Mutating a minibinder against an archaeal adenylate cyclase

The target is an adenylate cyclase from Archaea.

Target sequence: MIEVEVKARAREDTKKRIAALGATPIGVENHLDLYFNSPLRDFKKSDEALRIRIKEDGARLTYKGPKLDQQTKSRRELTIRIDDPTQMRDILSLLGFVLSAEVRKKRTKYSYQGMVIALDEVEGLGTFLEVEAQAEANWEKEKDRVLSVLKRLELEHTIRRSYIELLEEKRADLKIG

Starting binder sequence: SLSEILGLSDPDAFLEIIPSIYYEEYGDDPEAVIRAFEAQAAESPNGDIYRALADYVRENPSMADEMRRRRRRRQ

Predicted structure:
């Protein structure tokens, strides 16, 4: 499964523009995302991610492979539901994985033409817009669809950096001061 | 069973995640991945998980072909 995704900073009118598209509200989720680095290689350097996401309807373990193109955050993705995130964290620790970052956010989700639009309030970073689709094949076609949604929302500057990368940049900038 | 050890209703997806991370490291070579898991099993007080991962790689040879296919797409 390939997650096809684009990200941009949101604007004050972005929520109104989502409604104007005719997107259907799905709900609001609060995420605690725990990211793990590998005993084999530094996932920041290899552009990989391993994450436990804890939210209201349960927890999930996700692996994301390196980005597949230069325009989007499209990646190979494997996700499973997990019953006990504490037990999963212990298993990962026994396998040599190390907690490397946490991200907390409030996500407002919408459905639009088989895509998910997410309006994210990210602790420490502010508000972002993501559009994502899932693909087995023809993921290049899904790339055009998610980019088209950003264009219709008048969000011109795409961001390929993850929330972890953005948080690290912000912390590095503060240390210089 | 493995599902009881992991506390998962579908342990097969978890078993794909960890070997996939190892395949990326070892050039999609199942023998190298198996050797890495078995070395960890010998050195770890929780070697049963590592042995189960090695057995999974042995029992799922199509996974190596899938990983090679993914590598070609990136090139």
């Amino acid at each position: 499964m390939i997650e096809v995704e684009v990200k941009a900073r949101a604007r004050e009118d972005t929520k109104k523009r989502i409604a104007a598209l005719g997107a259907t509200p799905i709900g609001v989720e609060n995420h605690l995302d725990l990211y793990f680095n590998s005993p084999l290689r530094d996932f920041k350097k290899s552009d990989e991610a391993l994450r436990i996401r804890i939210k209201e309807d349960g927890a999930r373990l996700t692996y994301k492979g390196p980005k597949l193109d230069q325009q989007t955050k499209s990646r190979r993705e494997l996700t499973i539901r997990i019953d006990d995130p504490t037990q999963m964290r212990d298993i990962l620790s026994l396998l040599g994985f190390v907690l490397s970052a946490e991200v907390r956010k409030k996500r407002t989700k919408y459905s639009y033409q088989g895509m998910v639009i997410a309006l994210d309030e990210v602790e420490g970073l502010g508000t972002f817009l993501e559009v994502e689709a899932q693909a087995e094949a023809n993921w290049e076609k899904e790339k055009d669809r998610v980019l088209s949604v950003l264009k219709r929302l008048e969000l011109e500057h795409t961001i390929r950096r993850s929330y972890i990368e953005l948080l690290e940049e912000k912390r590095a900038d503060l240390k210089i001061g | 069973s493995l599902s009881e050890i992991l506390g998962l209703s579908d342990p097969d997806a978890f078993l794909e995640i960890i070997p996939s991370i190892y395949y990326e490291e070892y050039g999609d070579d199942p023998e190298a991945v198996i050797r890495a898991f078995e070395a960890q099993a010998a050195e770890s007080p929780n070697g049963d998980i590592y042995r189960a991962l090695a057995d999974y790689v042995r029992e799922n040879p199509s996974m190596a072909d899938e990983m090679r296919r993914r590598r070609r797409r990136r090139q």

All structures and binding changes described here are a computer model's predictions, not experimental observations.

Would Asn46Ala likely compromise the binder's hold on the target? Asn46 sits in a binder loop and rests against the target's Leu94. Unlikely; the hold is predicted to tighten, and this becomes the best design so far. Ala46 still meets Leu94, and the binder's nearby Ile49 now reaches the target's Ile91. A small nonpolar side chain may suit this greasy target helix better than a polar amide, letting the neighboring binder residues settle closer.

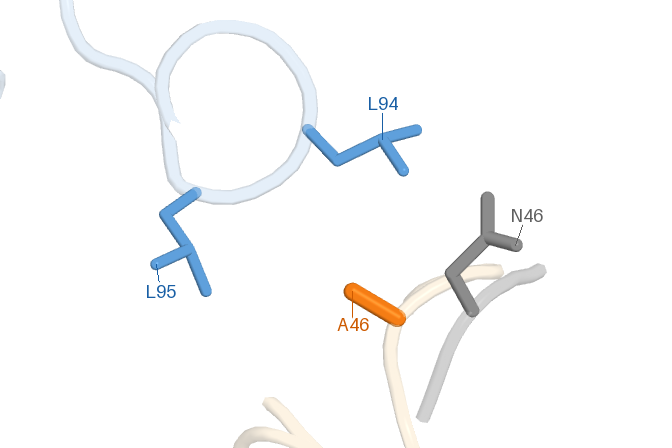
Asn46Ala beside the target's Leu94 and Leu95, with the old side chain in gray, the new one in orange and target residues in blue. Each close-up shows one of several predicted models, with close polar atoms joined by dashes; the text follows the consensus of the predictions, so the two can differ.

Does binding get worse or better with Ile5Met? Ile5, in the binder's first helix, makes a backbone hydrogen bond to the target's Gln87. Most likely neither, the model says, so Ile5 stays. Met5 keeps the bond, as one might expect when it does not involve the residue's own side chain. The binder's Glu4 also bonds to Gln87, and its Phe14 trades the target's Ile91 for Ile80 and Leu95, with no apparent net benefit.

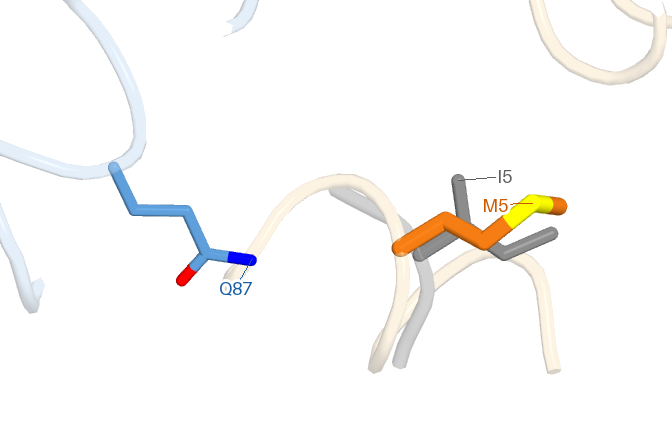
Ile5Met with the target's Gln87.

Would Ile17Arg leave the binder binding any differently from the best design so far? Ile17, in the second helix, lies against Leu61, Tyr63 and Leu78 on the target's strands. Yes, it is predicted to bind far more weakly, and the mutation is dropped. Arg17 still touches Tyr63 and Leu78 but loses Leu61. Its binder neighbors give way too: Phe14 leaves the target's Leu61, Glu16 leaves Leu78, and Ile18 leaves Leu95. Burying a long, charged side chain among hydrophobic ones is costly, and here it probably unsettles the fit of the surrounding helix.

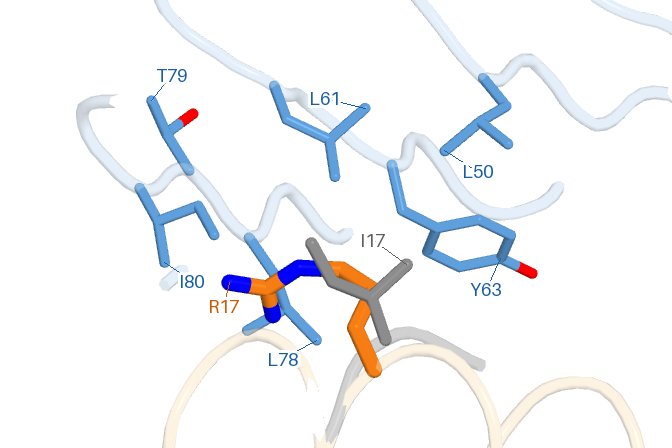
Ile17Arg among the target's Leu50, Leu61, Tyr63, Leu78 and Ile80.

What is the effect of Arg70Trp on binding? Arg70, in the binder's last helix, lies against the target's Arg76, putting like charges close together. Positive, by prediction, and the mutation joins the best design so far. Trp70 keeps the contact with Arg76 and adds the target's Ile2. An aromatic ring can lie against both an arginine and a hydrophobic side chain, so the gain may come from better packing, relief of charge repulsion, or both.

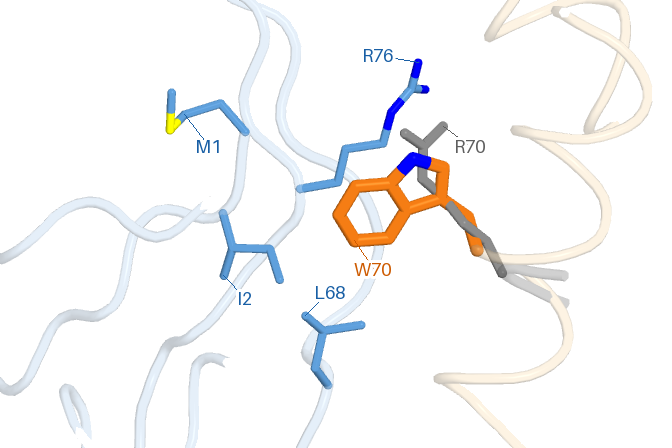
Arg70Trp with the target's Met1, Ile2, Leu68 and Arg76.

Should Glu16Lys go forward into affinity maturation? Glu16, in the second helix, forms a salt bridge with the target's Arg76 and touches Leu78. It is optional; predicted binding seems unaffected, and Glu16 is kept. Lys16 gives up both interactions and places a positive charge near Arg76, which would ordinarily be unfavorable. However, the binder's Glu66 now forms a salt bridge with Arg76, which may compensate.

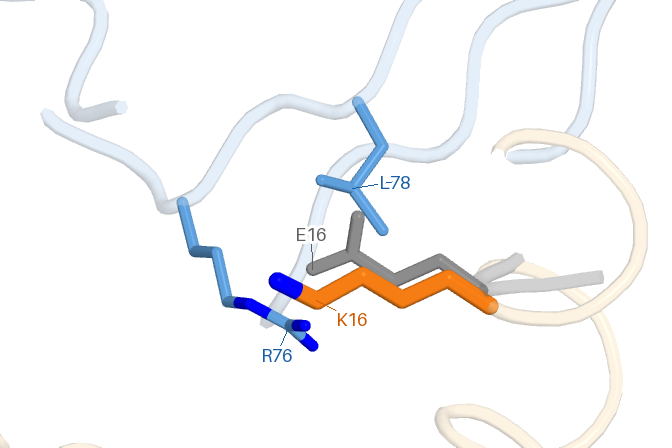
Glu16Lys with the target's Arg76 and Leu78.

Is Tyr22Met likely to compromise the hold on the target? Tyr22, also in the second helix, leans on Leu40 in a target loop. Yes, a weaker hold is expected, so Tyr22 remains. Met22 still touches Leu40, so the contacts alone do not explain the loss. Perhaps a broad, rigid ring covers the leucine better than a flexible chain does, or better supports the binder's own fold.

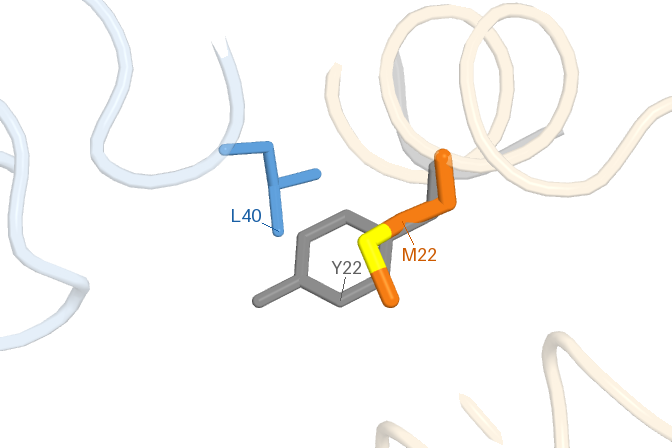
Tyr22Met against the target's Leu40.

Is binding worse or better with the Ser9Lys variant? Ser9, in the loop after the binder's first helix, only grazes the target's Asp83. Probably neither, according to the model, and the mutation is set aside. A lysine could in principle pair with that aspartate, but Lys9 makes no lasting contact with the target. It probably remains in the solvent, a reminder that a nearby opposite charge does not guarantee a salt bridge.

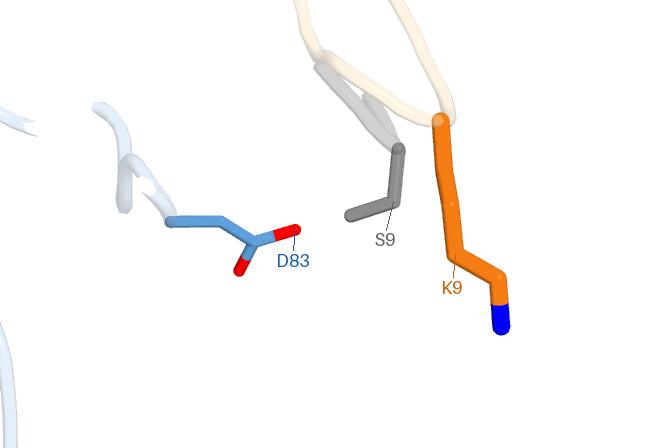
Ser9Lys near the target's Asp83.

Would the binder bind any differently with Arg74Val? Arg74, near the end of the last helix, touches Pro66 in a target loop. No, essentially no differently in the prediction, so Arg74 stays. The shorter Val74 leaves Pro66 and just brushes the target's Leu68, while the salt bridge between the binder's Glu16 and the target's Arg76 disappears. Neither lost interaction appears to be essential.

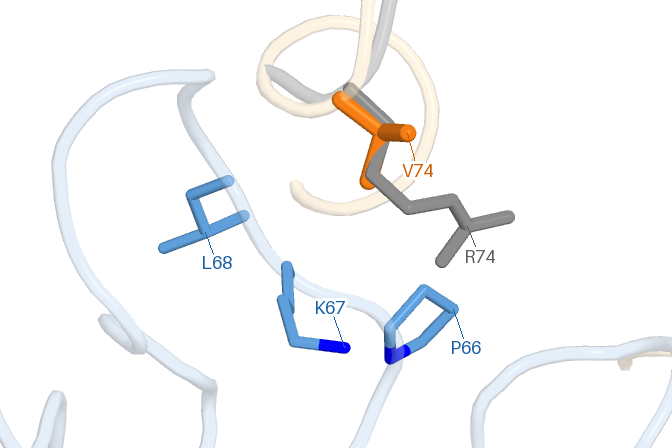
Arg74Val beside the target's Pro66, Lys67 and Leu68.

How does Leu8Ile affect binding? Leu8, in the binder's first loop, nestles against the target's Ile80, Ile82 and Met88. Neutral, as computed, and Leu8 is retained. Ile8 keeps Ile80 and Ile82 but no longer reaches Met88. The two side chains share their size and hydrophobicity, which seems to matter more here than where they branch.

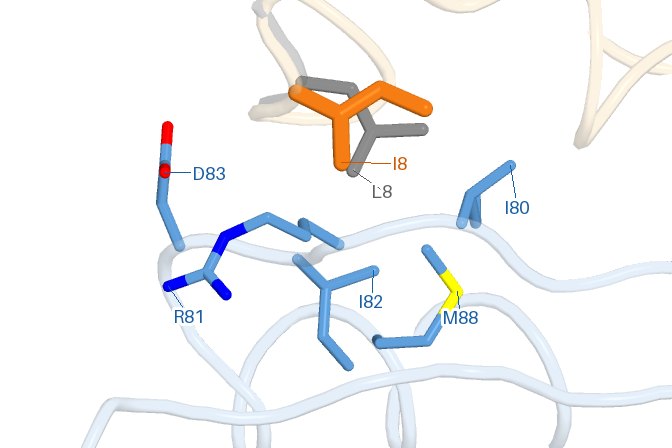
Leu8Ile with the target's Ile80, Ile82 and Met88.

Does Pro19Ala belong in affinity maturation? Pro19 lies within the second helix and has no lasting contact with the target. Yes; it is predicted to boost binding, and it enters the best design so far. Ala19 makes no steady contact either, but the binder's Phe14 now reaches the target's Leu92. Proline lacks the backbone NH that helical hydrogen bonding needs, whereas alanine readily forms helices. The benefit is therefore probably indirect, with a more regular helix presenting its hydrophobic face better.

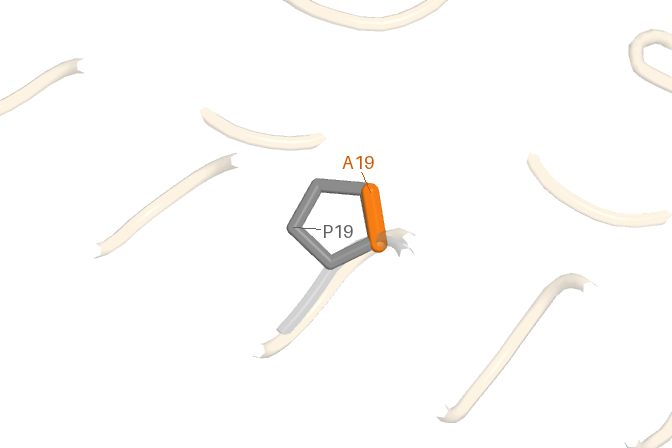
Pro19Ala, with no target residue close enough to be drawn.

Would Arg73Leu be likely to loosen the binder's grip? Arg73, in the last helix, rests on the target's Trp139. Unlikely; the modelled grip stays about the same, and the mutation is not adopted. Leu73 also rests on Trp139, and the binder's Arg74 picks up the target's Leu68. Both arginine and leucine can lie against a tryptophan ring, so the positive charge appears dispensable.

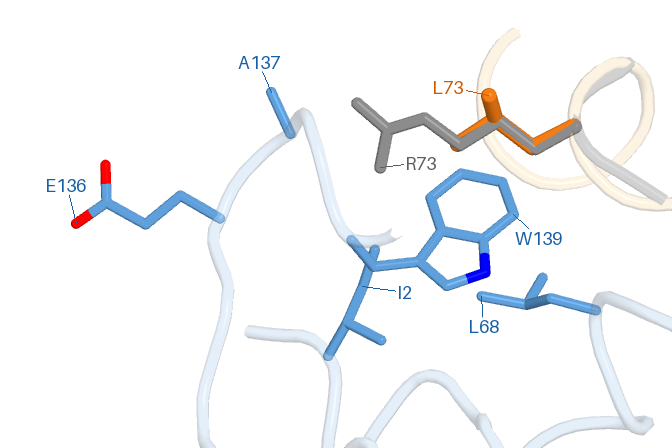
Arg73Leu with the target's Ile2, Leu68, Glu136, Ala137 and Trp139.

Does Glu25His make binding worse or better? Glu25, in the second helix, touches the target's Leu40 and forms a salt bridge with Arg41. Neither, going by the prediction, so Glu25 stays. His25 keeps the Leu40 contact and loses the salt bridge. Charge pairs exposed to water often contribute little, which may be the case here.

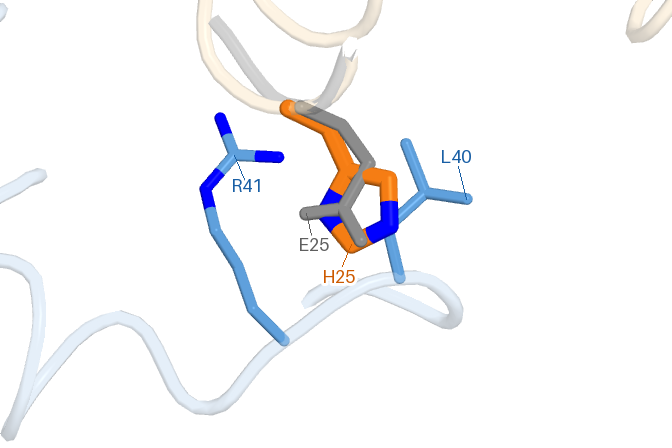
Glu25His with the target's Leu40 and Arg41.

Would Glu66Tyr make the binder bind any differently? In the best design so far, Glu66 of the last helix has only a glancing contact with the target's Arg76. No, essentially no difference is predicted, and Glu66 is left in place. Tyr66 merely skims the target's Met1 and Arg76. The ring probably covers too little target surface to add anything.

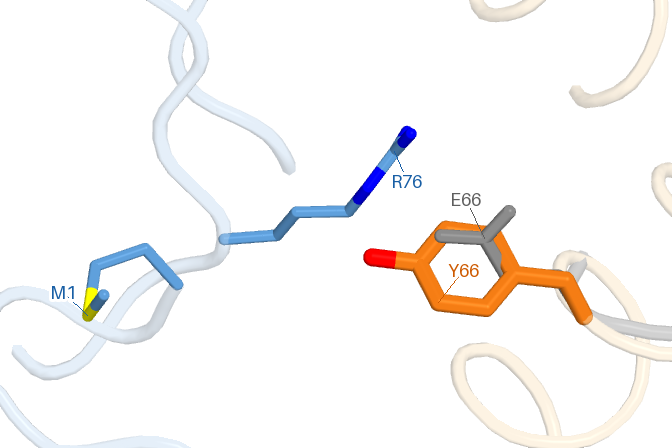
Glu66Tyr near the target's Met1 and Arg76.

What does Trp70Tyr do to binding? Trp70 now lies against the target's Ile2, Leu68 and Arg76. Neutral, the model suggests, so Trp70 is kept. Tyr70 touches the same residues, while the binder's Ser20 gains the target's Tyr63 and its Arg74 gains Leu68. The site appears to favor an uncharged aromatic ring without needing tryptophan in particular.

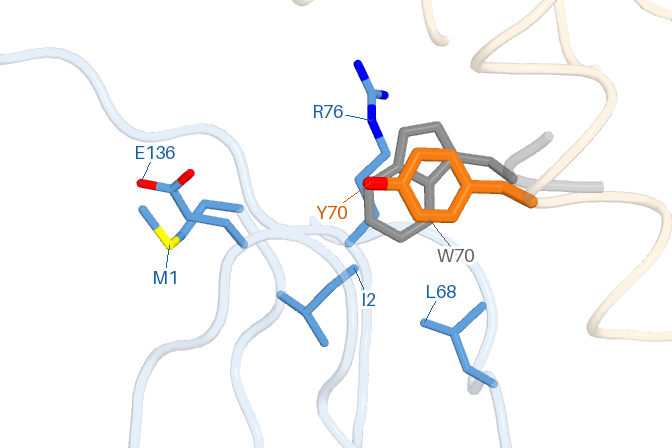
Trp70Tyr with the target's Ile2, Leu68 and Arg76.

Should Glu25Tyr be taken into affinity maturation? Glu25 still touches the target's Leu40 and pairs with Arg41. It is optional; computed binding hardly changes, and the mutation is not carried forward. Tyr25 lies against both residues without a salt bridge. Elsewhere, the binder's Ser20 gains the target's Tyr63 and its Glu24 gains Glu48 and Pro66, while its Ala13 loses Ile80. As with histidine, the Leu40 contact survives and the negative charge seems unnecessary.

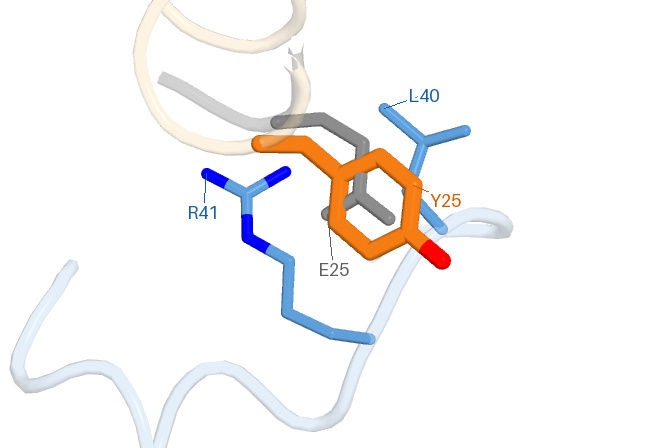
Glu25Tyr with the target's Leu40 and Arg41.

The best design overall carries Pro19Ala + Asn46Ala + Arg70Trp. It is predicted to bind far better than the starting binder, and the model is confident in its interface.

Final binder sequence: SLSEILGLSDPDAFLEIIASIYYEEYGDDPEAVIRAFEAQAAESPAGDIYRALADYVRENPSMADEMRRWRRRRQ

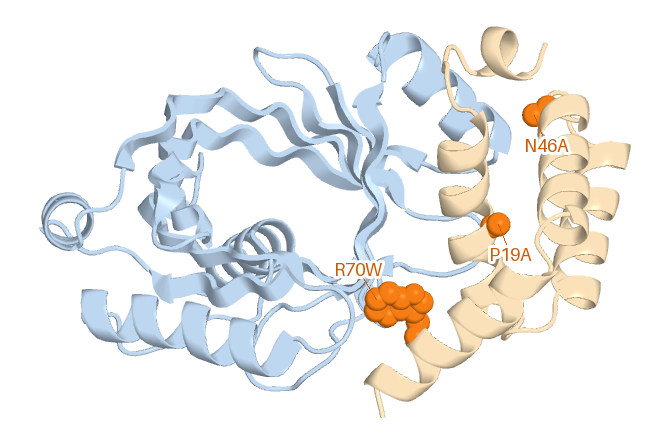
The whole final complex, with the target in pale blue, the binder in pale orange and the side chains that differ from the start as orange spheres.

The predictions favor a binder that covers this target's hydrophobic surface with a well-formed helix. The binder's Phe14, Ile17, Ile18 and Ile21 form the center of the interface, meeting target residues that include Leu61, Tyr63, Leu78, Ile80, Leu95 and Phe97. Of these binder positions only 17 is tested, and isoleucine is strongly preferred there to arginine. Alanine does better than proline at 19, probably by supporting the helix. At the flanks, the model favors leucine or isoleucine at binder position 8, and tyrosine over methionine at 22.

Against the target's Leu94, the predictions prefer a small nonpolar residue at binder position 46, close to where the binder's untested Ile49 and Tyr50 meet the target's Leu95. At position 70 they favor tryptophan or tyrosine, lying against the target's Ile2, Leu68 and Arg76. Binder positions 5, 9, 16, 25, 66, 73 and 74 tolerate the replacements tried, and no single salt bridge appears essential. The choices the predictions argue against are a charge in the hydrophobic center, a proline at 19, loss of the ring at 22, a polar amide at 46, and an arginine at 70 facing the target's Arg76.